# Designing a nanobody against a bacterial mobile element protein

Target, a bacterial mobile element protein (possibly one domain of it): MKTPLFVRPLTDADHDALTSGLRSSDAFTLRRCQIVLASSRGEHASAIARQLGCSEQGVRNAIAAFNRAGTAALARRSSRPATPASYRSSPPPCGNVRDAA

Starting nanobody, numbered sequentially like the target: QVQLVETGGGLVQPGGSLKLSCAASGSTSRIVIMGWYRQAPGKQRELVATMFGDVPAISEDSVKGRFTISRDNAKNTVYLQMNSLKPEDTAVYYCNAFRLGRSGRDYWGQGTQVTVSS

Folding the sequences together gives this model.
Amino acid sequence: MKTPLFVRPLTDADHDALTSGLRSSDAFTLRRCQIVLASSRGEHASAIARQLGCSEQGVRNAIAAFNRAGTAALARRSSRPATPASYRSSPPPCGNVRDAA
Amino acid sequence: QVQLVETGGGLVQPGGSLKLSCAASGSTSRIVIMGWYRQAPGKQRELVATMFGDVPAISEDSVKGRFTISRDNAKNTVYLQMNSLKPEDTAVYYCNAFRLGRSGRDYWGQGTQVTVSS
Repeated sequence: MKTPLFVRPLTDADHDALTSGLRSSDAFTLRRCQIVLASSRGEHASAIARQLGCSEQGVRNAIAAFNRAGTAALARRSSRPATPASYRSSPPPCGNVRDAA
Repeated sequence: QVQLVETGGGLVQPGGSLKLSCAASGSTSRIVIMGWYRQAPGKQRELVATMFGDVPAISEDSVKGRFTISRDNAKNTVYLQMNSLKPEDTAVYYCNAFRLGRSGRDYWGQGTQVTVSS
């Protein structure tokens, strides 16, 4: 049984970004907003994963990224072209695409 | 405050269809999740379907392919289309909404009875 992981308490700025991100045309942003909102109401990562049809690890990664980086974690990272050696694990079905570290 | 009103329940024969509606009123601008739960007699309330913003999700394996959740974007109303109904779908169906705020809050409707019987 994995340790429960929940999103940290949301700020007013988080509320605005998450509400806006639910209307995003970017699948990565949309999925991360869904995950964070579900976690904020107390849903466990396994339940969120089942609802969204994606991996639990992807859900946990999204929650951890948001707790660490806030609303910046809602945007796909693509600041510079990566070399082939900087390949990250493939995104899970949840749209947790190659979120760059 | 948010008020949720369910409509569309009733008595239907096995194999039939019903469409439930849930209209939200009041302070609805920050409702970010809406969904449907059901509770059969003597059982715990269970999540059936969720609408994350405009994106549907079905949580119950036994209803996948038969139930569809949808939303009217203009009216803060979610629907549950229930097809191929079975006696085991008999329950009180509750609408739920999660409103974002300083302390996020769940709101519940009164419930609407769905009875599937010959």

All structures here are modeled, so every effect on binding is a prediction rather than a measurement.

## Round 1: V55T and G101Y

Relative to the starting design, V55T with G101Y is predicted to favor complex formation. In CDR2, V55 rests against target L30, whereas the similarly shaped threonine uses its hydroxyl to hydrogen-bond with target Q34. In CDR3, Y101 only grazes target H15, and the backbone hydrogen bond that G101 made to it passes to binder R102. The Q34 bond is a plausible source of the gain, though neither swap is tested alone. Both carry forward as the current lead.

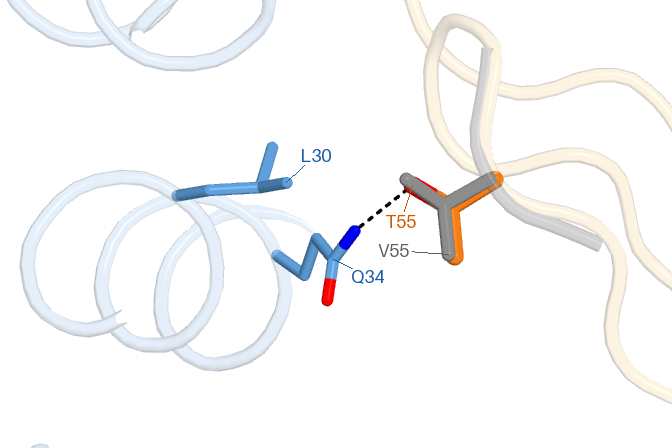
V55T beside target L30 and Q34, with the old side chain gray, the new one orange and target residues blue. In every panel, a dashed line is a polar contact in that particular model; only those that persist from model to model count as bonds in the text.

## Round 2: F52L and R102D

In silico, the F52L and R102D variant's affinity falls far below the current lead's. F52, in CDR2, lies against target Q34, A38, Q51 and L52, and R102's backbone bonds to target H15. The variant has no reliable docked arrangement, so its contacts are unknown. Leucine may cover too little of the ring's patch, or the charge reversal may hurt. Neither swap is kept.

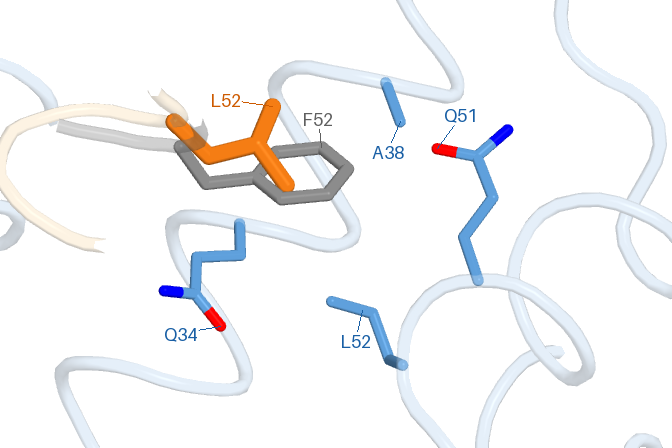
F52L with target Q34, A38, Q51 and L52.

## Round 3: F52M and S59N

With F52M and S59N, binding drops sharply, per the model. Methionine reaches target Q34 but gives up A38, Q51 and L52, and the binder's framework L47 also leaves Q51. N59, in CDR2, brushes Q51 just as serine did. This suggests that a flexible chain is a poor substitute for the broad phenyl ring. The current lead stands.

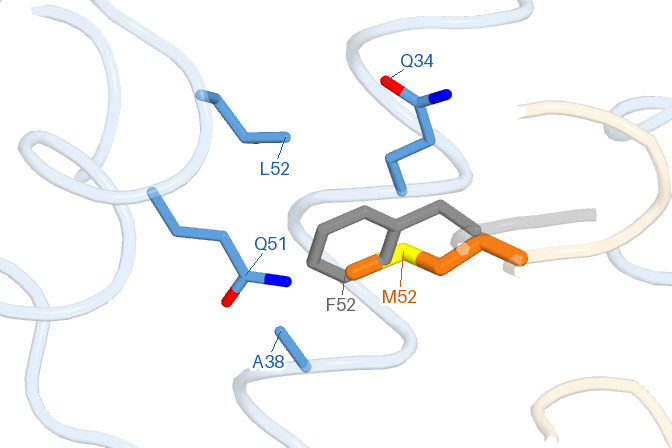
F52M with target Q34, A38, Q51 and L52.

## Round 4: F52N and L100Q

F52N and L100Q together greatly reduce predicted binding, and the model cannot place the variant with confidence. Both replace hydrophobic side chains with amides: F52 on its patch around target A38, and CDR3's L100 against target H15 and L37. Burying an amide without hydrogen-bond partners is costly, which could apply at either site. Both swaps are discarded.

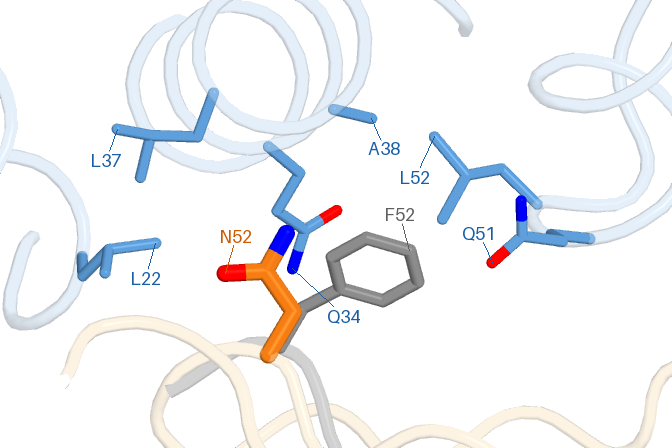
F52N, with the variant laid onto the earlier design's pose, near target L22, Q34, L37, A38, Q51 and L52.

## Round 5: V32I, I33V, Y101N and R102L

Relative to the current lead, V32I, I33V, Y101N and R102L seem to strongly disfavor complex formation. In the lead's CDR1, V32 meets target L22 and L37, and I33 meets L37 and R41, while Y101 and R102 lie by target H15. No trustworthy complex emerges for the variant. Adding or removing one carbon could spoil a close CDR1 fit, but the CDR3 swaps could equally be responsible. None is kept.

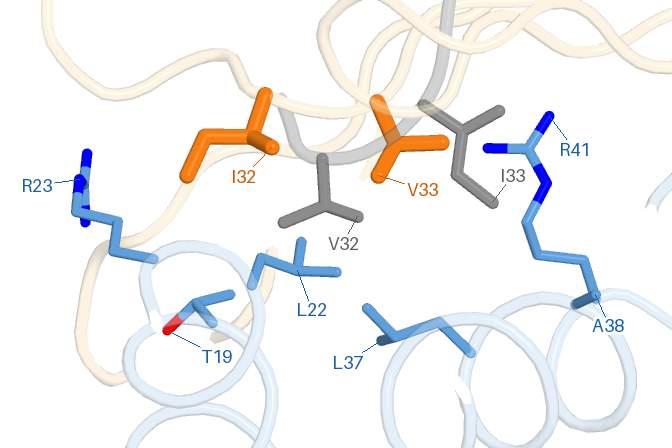
V32I and I33V with target T19, L22, R23, L37, A38 and R41.

## Round 6: S59P, F98Y, R99K and Y101G

Computed affinity for the S59P, F98Y, R99K and Y101G variant improves over the current lead. In CDR3, F98 lies against target R41; tyrosine keeps that contact, and its hydroxyl can account for new hydrogen bonds to the side chain and backbone of target S40. Restored G101 takes back the H15 backbone bond from R102. Neither P59 nor K99 holds a lasting contact with the target.

The gain comes despite T55 losing its bond to target Q34 and F52 slipping off Q51. Y98 is the likeliest explanation, though it is not isolated. All four swaps enter the current lead.

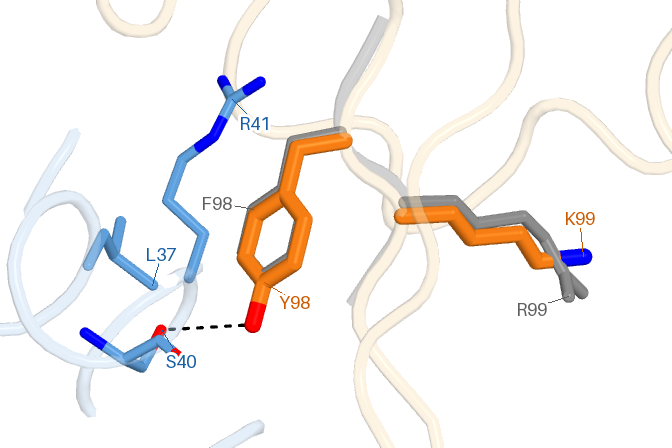
F98Y and R99K with target L37, S40 and R41.

## Round 7: T28I and G104S

With T28I and G104S, modeled binding rises. Position 28, in CDR1, makes no persistent target contact before or after, and S104, in CDR3, only skims target H15. Elsewhere, binder R30 settles against target D16, while G101 loses its bond to H15. These contacts do not readily explain the gain, which may come indirectly from loop shape. Both swaps join the current lead.

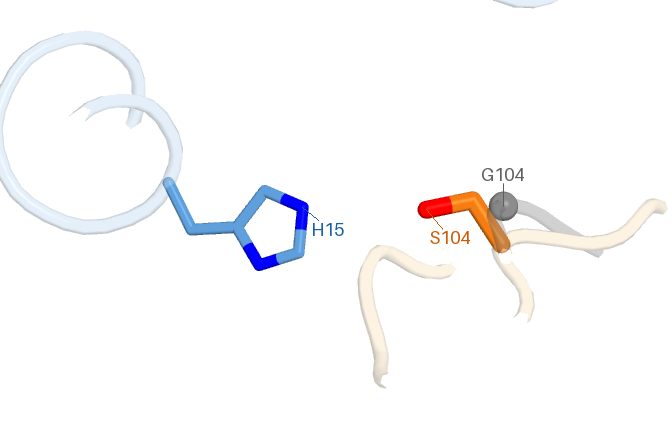
G104S beside target H15.

## Round 8: A57G and Y98W

A57G and Y98W leave predicted binding essentially as it was. Tryptophan still lies against target R41 and hydrogen-bonds to S40, trading the bond to the S40 backbone for closer packing there. In CDR2, removing the A57 methyl loosens contact with target Q51. Binder F52 shifts from target A38 to Q51, I33 picks up A38, and T55 regains its Q34 bond. Position 98 appears to tolerate another large aromatic donor, but the current lead is retained.

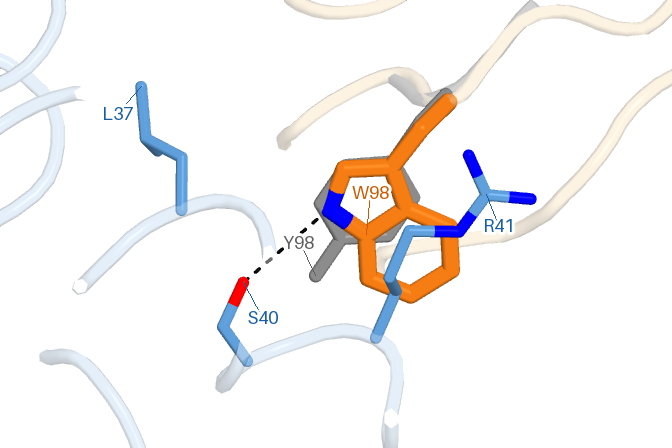
Y98W with target L37, S40 and R41.

## Round 9: I33A and Y98H

Against the current lead, I33A with Y98H is predicted to disfavor the complex heavily, and no dependable binding geometry is found. Alanine removes most of the side chain that meets target L37. Histidine is shorter than tyrosine and may be unable to reach target S40 while covering R41. Either could explain the result, and both are dropped.

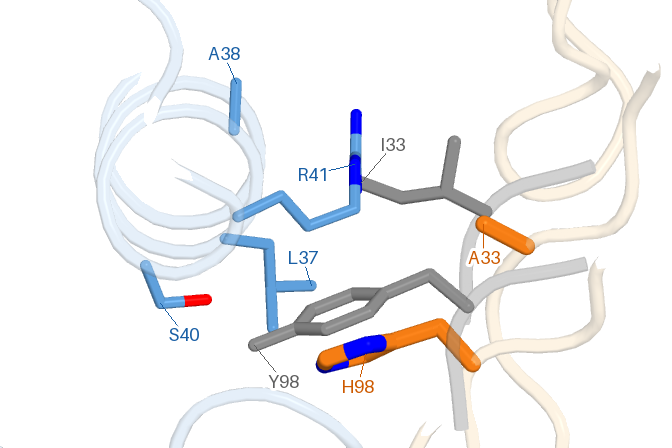
Y98H and I33A with target L37, A38, S40 and R41.

## Round 10: T55V and A57T

In silico, the T55V and A57T variant's affinity declines relative to the current lead. T55 is by now only lightly in touch with target L30 and Q34, and valine restores firmer contact with L30. T57 sits against target Q51 as alanine did, but the salt bridge from the binder's framework E60 to target R50 disappears. Branching at 57 may disturb this stretch, though T55V could contribute. The lead is unchanged.

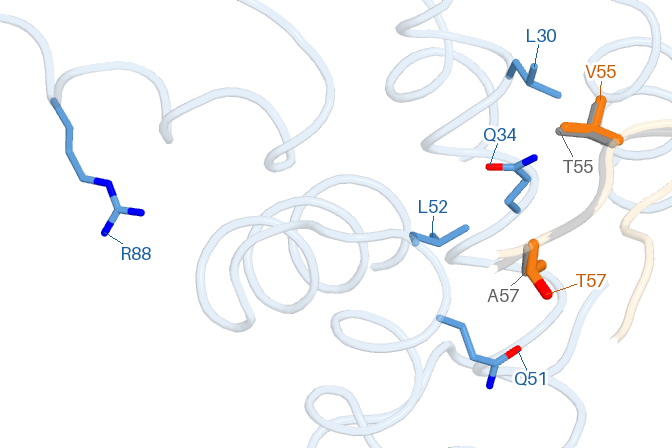
T55V and A57T with target L30, Q34, Q51, L52 and R88.

## Round 11: F52H, A57Y, N96D and G101T

With F52H, A57Y, N96D and G101T, binding drops steeply in the model, and the nanobody docks differently. H52 leaves the phenylalanine's patch for target L37 and R41, bonding to the L37 backbone. Y57 moves from target Q51 to D12, H15 and D16. CDR3's N96 had hydrogen-bonded to target R41, but D96 pairs with R23 instead, and T101 drifts from H15 to the edge of Q51 and L52. The new polar contacts apparently cannot replace the original fit, and no swap is kept.

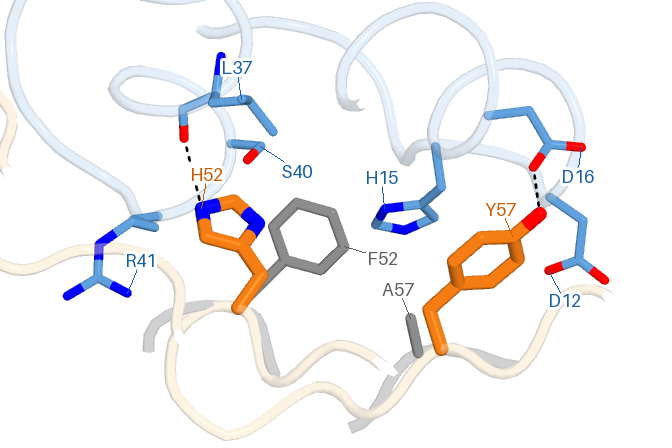
F52H and A57Y, with the old binder laid onto the new pose, near target D12, H15, D16, L37, S40 and R41.

## Round 12: A57T and Y98F

A57T and Y98F reduce expected binding. Phenylalanine stays against target R41 but, lacking the hydroxyl, makes no hydrogen bonds to S40. T57 only brushes target Q51 and L52, and although binder P59 now meets Q51, I58 loses its packing and backbone-to-backbone bond there. The result fits a useful Y98 hydroxyl, yet A57T also appears in the unfavorable round 10 and may share the responsibility. The current lead stays.

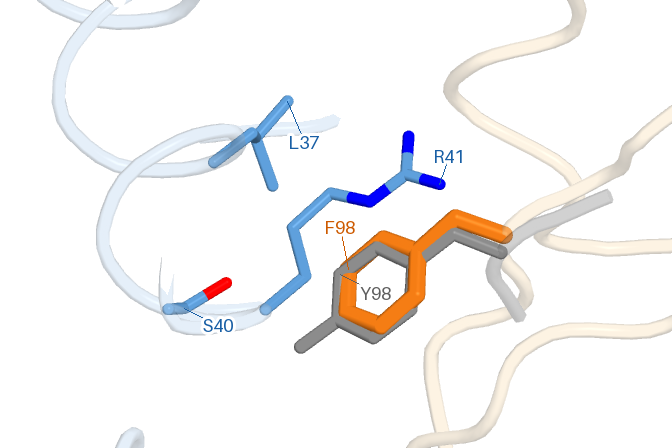
Y98F with target L37, S40 and R41.

## Round 13: T55H and L100W

Relative to the current lead, T55H and L100W seem to work strongly against complex formation. H55 rests on target L30 and bonds to the L22 backbone. W100 contacts target D12 and hydrogen-bonds to H15, but abandons L37. Binder R30 also loses its hydrogen bonds to target T19 and the H15 backbone, along with its packing against D16. The indole may be too large for leucine's place, displacing CDR1. Both swaps are set aside.

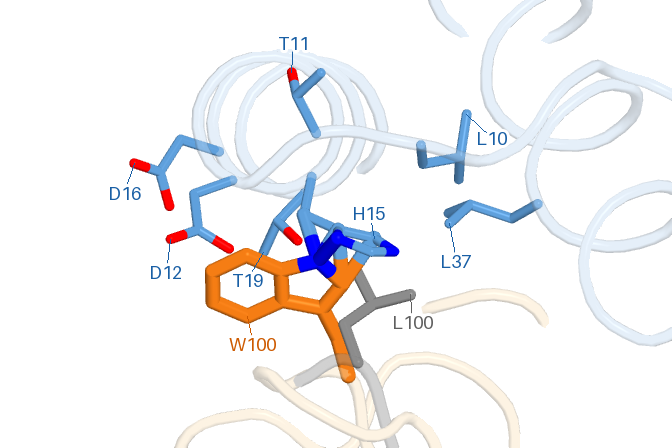
L100W with target L10, T11, D12, H15, D16, T19 and L37.

## Round 14: I33M, I58W, L100M and G101N

The computed affinity of the I33M, I58W, L100M and G101N variant is far below the current lead's. Each swap keeps its old contacts and adds to them: M33 reaches target R41, W58 reaches L52, M100 reaches L18, and N101 bonds to H15 through its backbone. Binder Y98 and R102 also gain contacts, with target L37 and D12 respectively. However, binder R30 loses its hold on target H15 and its packing against D16. That may outweigh the additions, although the contacts do not clearly explain so large a fall. None is carried forward.

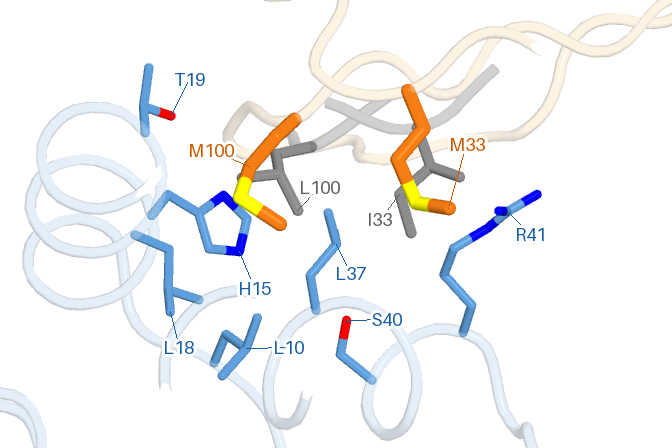
L100M and I33M with target L10, H15, L18, T19, L37, S40 and R41.

## Round 15: L100I and S104V

With L100I and S104V, binding drops, per the model. Isoleucine still meets target H15 and L37, valine skims H15 as serine did, and binder F52 regains target Q51. Yet binder R30 again loses its bonds to target T19 and the H15 backbone and its packing against D16. R30 suffers alongside W100, M100 and I100 alike, suggesting that leucine's exact shape helps it sit in place. The current lead holds.

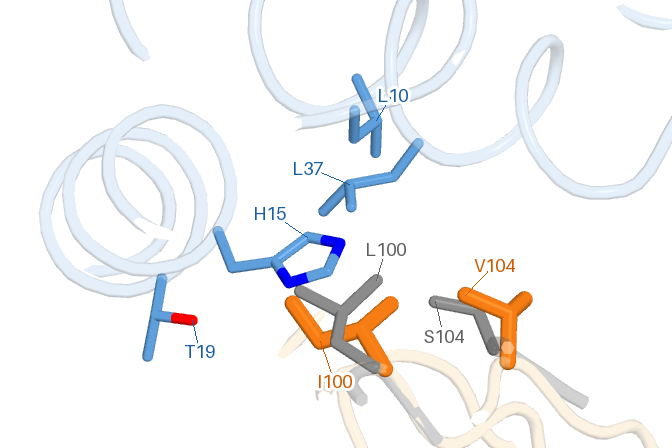
L100I and S104V with target L10, H15, T19 and L37.

## Round 16: R30Y, V32N, T50N and G101S

R30Y, V32N, T50N and G101S cut predicted binding substantially. Y30 lies along target H15, D16 and T19 and hydrogen-bonds to D16, but forfeits arginine's salt bridge and its bonds to T19 and the H15 backbone. N32 gains a bond to T19 while placing a polar amide against target L22 and L37. In CDR2, N50 preserves threonine's bond to target Q51, and S101 remains marginal at H15. The CDR1 swaps are the likelier causes, and all four are discarded.

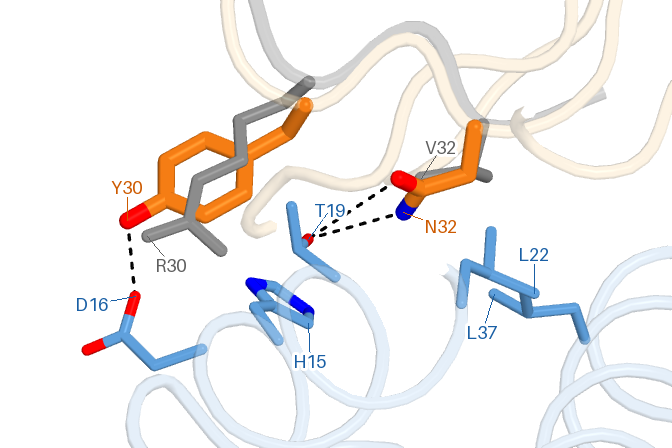
R30Y and V32N with target H15, D16, T19, L22 and L37.

## Round 17: G53Q and L100K

Compared with the current lead, G53Q and L100K are predicted to strongly disfavor complex formation, leaving no credible docked model. Lysine brings a charge to where leucine meets target H15 and L37. G53, in CDR2, lies just within reach of target L22, where glutamine may lack room or constrain the loop. Their effects cannot be separated, and neither is kept.

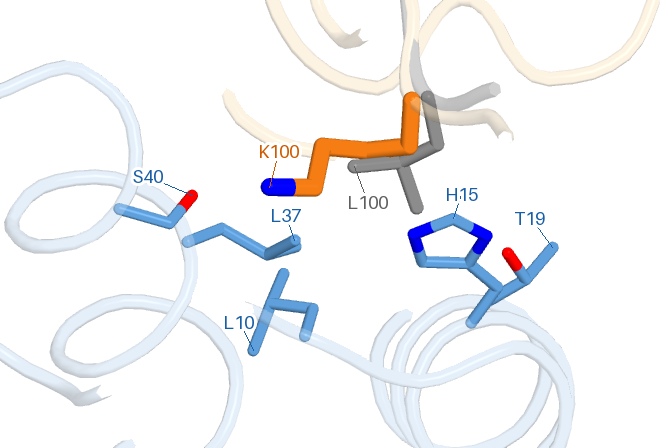
L100K, with the variant laid onto the earlier design's pose, near target L10, H15, T19, L37 and S40.

## The final design and what the target favors

The best design is the lead from round 7, carrying T28I, V55T, S59P, F98Y, R99K and G104S. It is predicted to bind far better than the start, with a confidently modeled interface.

Final sequence: QVQLVETGGGLVQPGGSLKLSCAASGSISRIVIMGWYRQAPGKQRELVATMFGDTPAIPEDSVKGRFTISRDNAKNTVYLQMNSLKPEDTAVYYCNAYKLGRSSRDYWGQGTQVTVSS

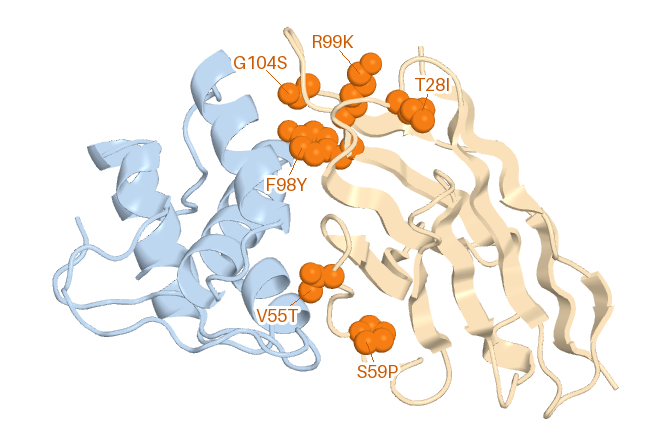
The final complex, with the target pale blue, the binder pale orange and side chains that differ from the start as orange spheres.

The predictions favor closely fitting hydrophobic side chains on the target's helices: binder F52 against Q34, A38 and L52, binder V32 and I33 around L22 and L37, and binder L100 against H15 and L37. Every variant that changes one of these fares worse, although always alongside other swaps.

Polar contacts complete the interface. The models favor arginine at binder position 30, pairing with target D16 and bonding to H15 and T19. Position 98 suits a large aromatic donor, tyrosine or apparently tryptophan, that covers target R41 and reaches S40. Binder Y37, N96 and D106 also engage R41. Target Q51 is held by binder L47, T50, A57 and the I58 backbone, and target R50 pairs with binder E60.

The predictions argue against smaller, flexible or polar replacements for F52, any of the tested changes at L100, and threonine or tyrosine in place of A57. They also caution against added bulk that wins new contacts while loosening R30.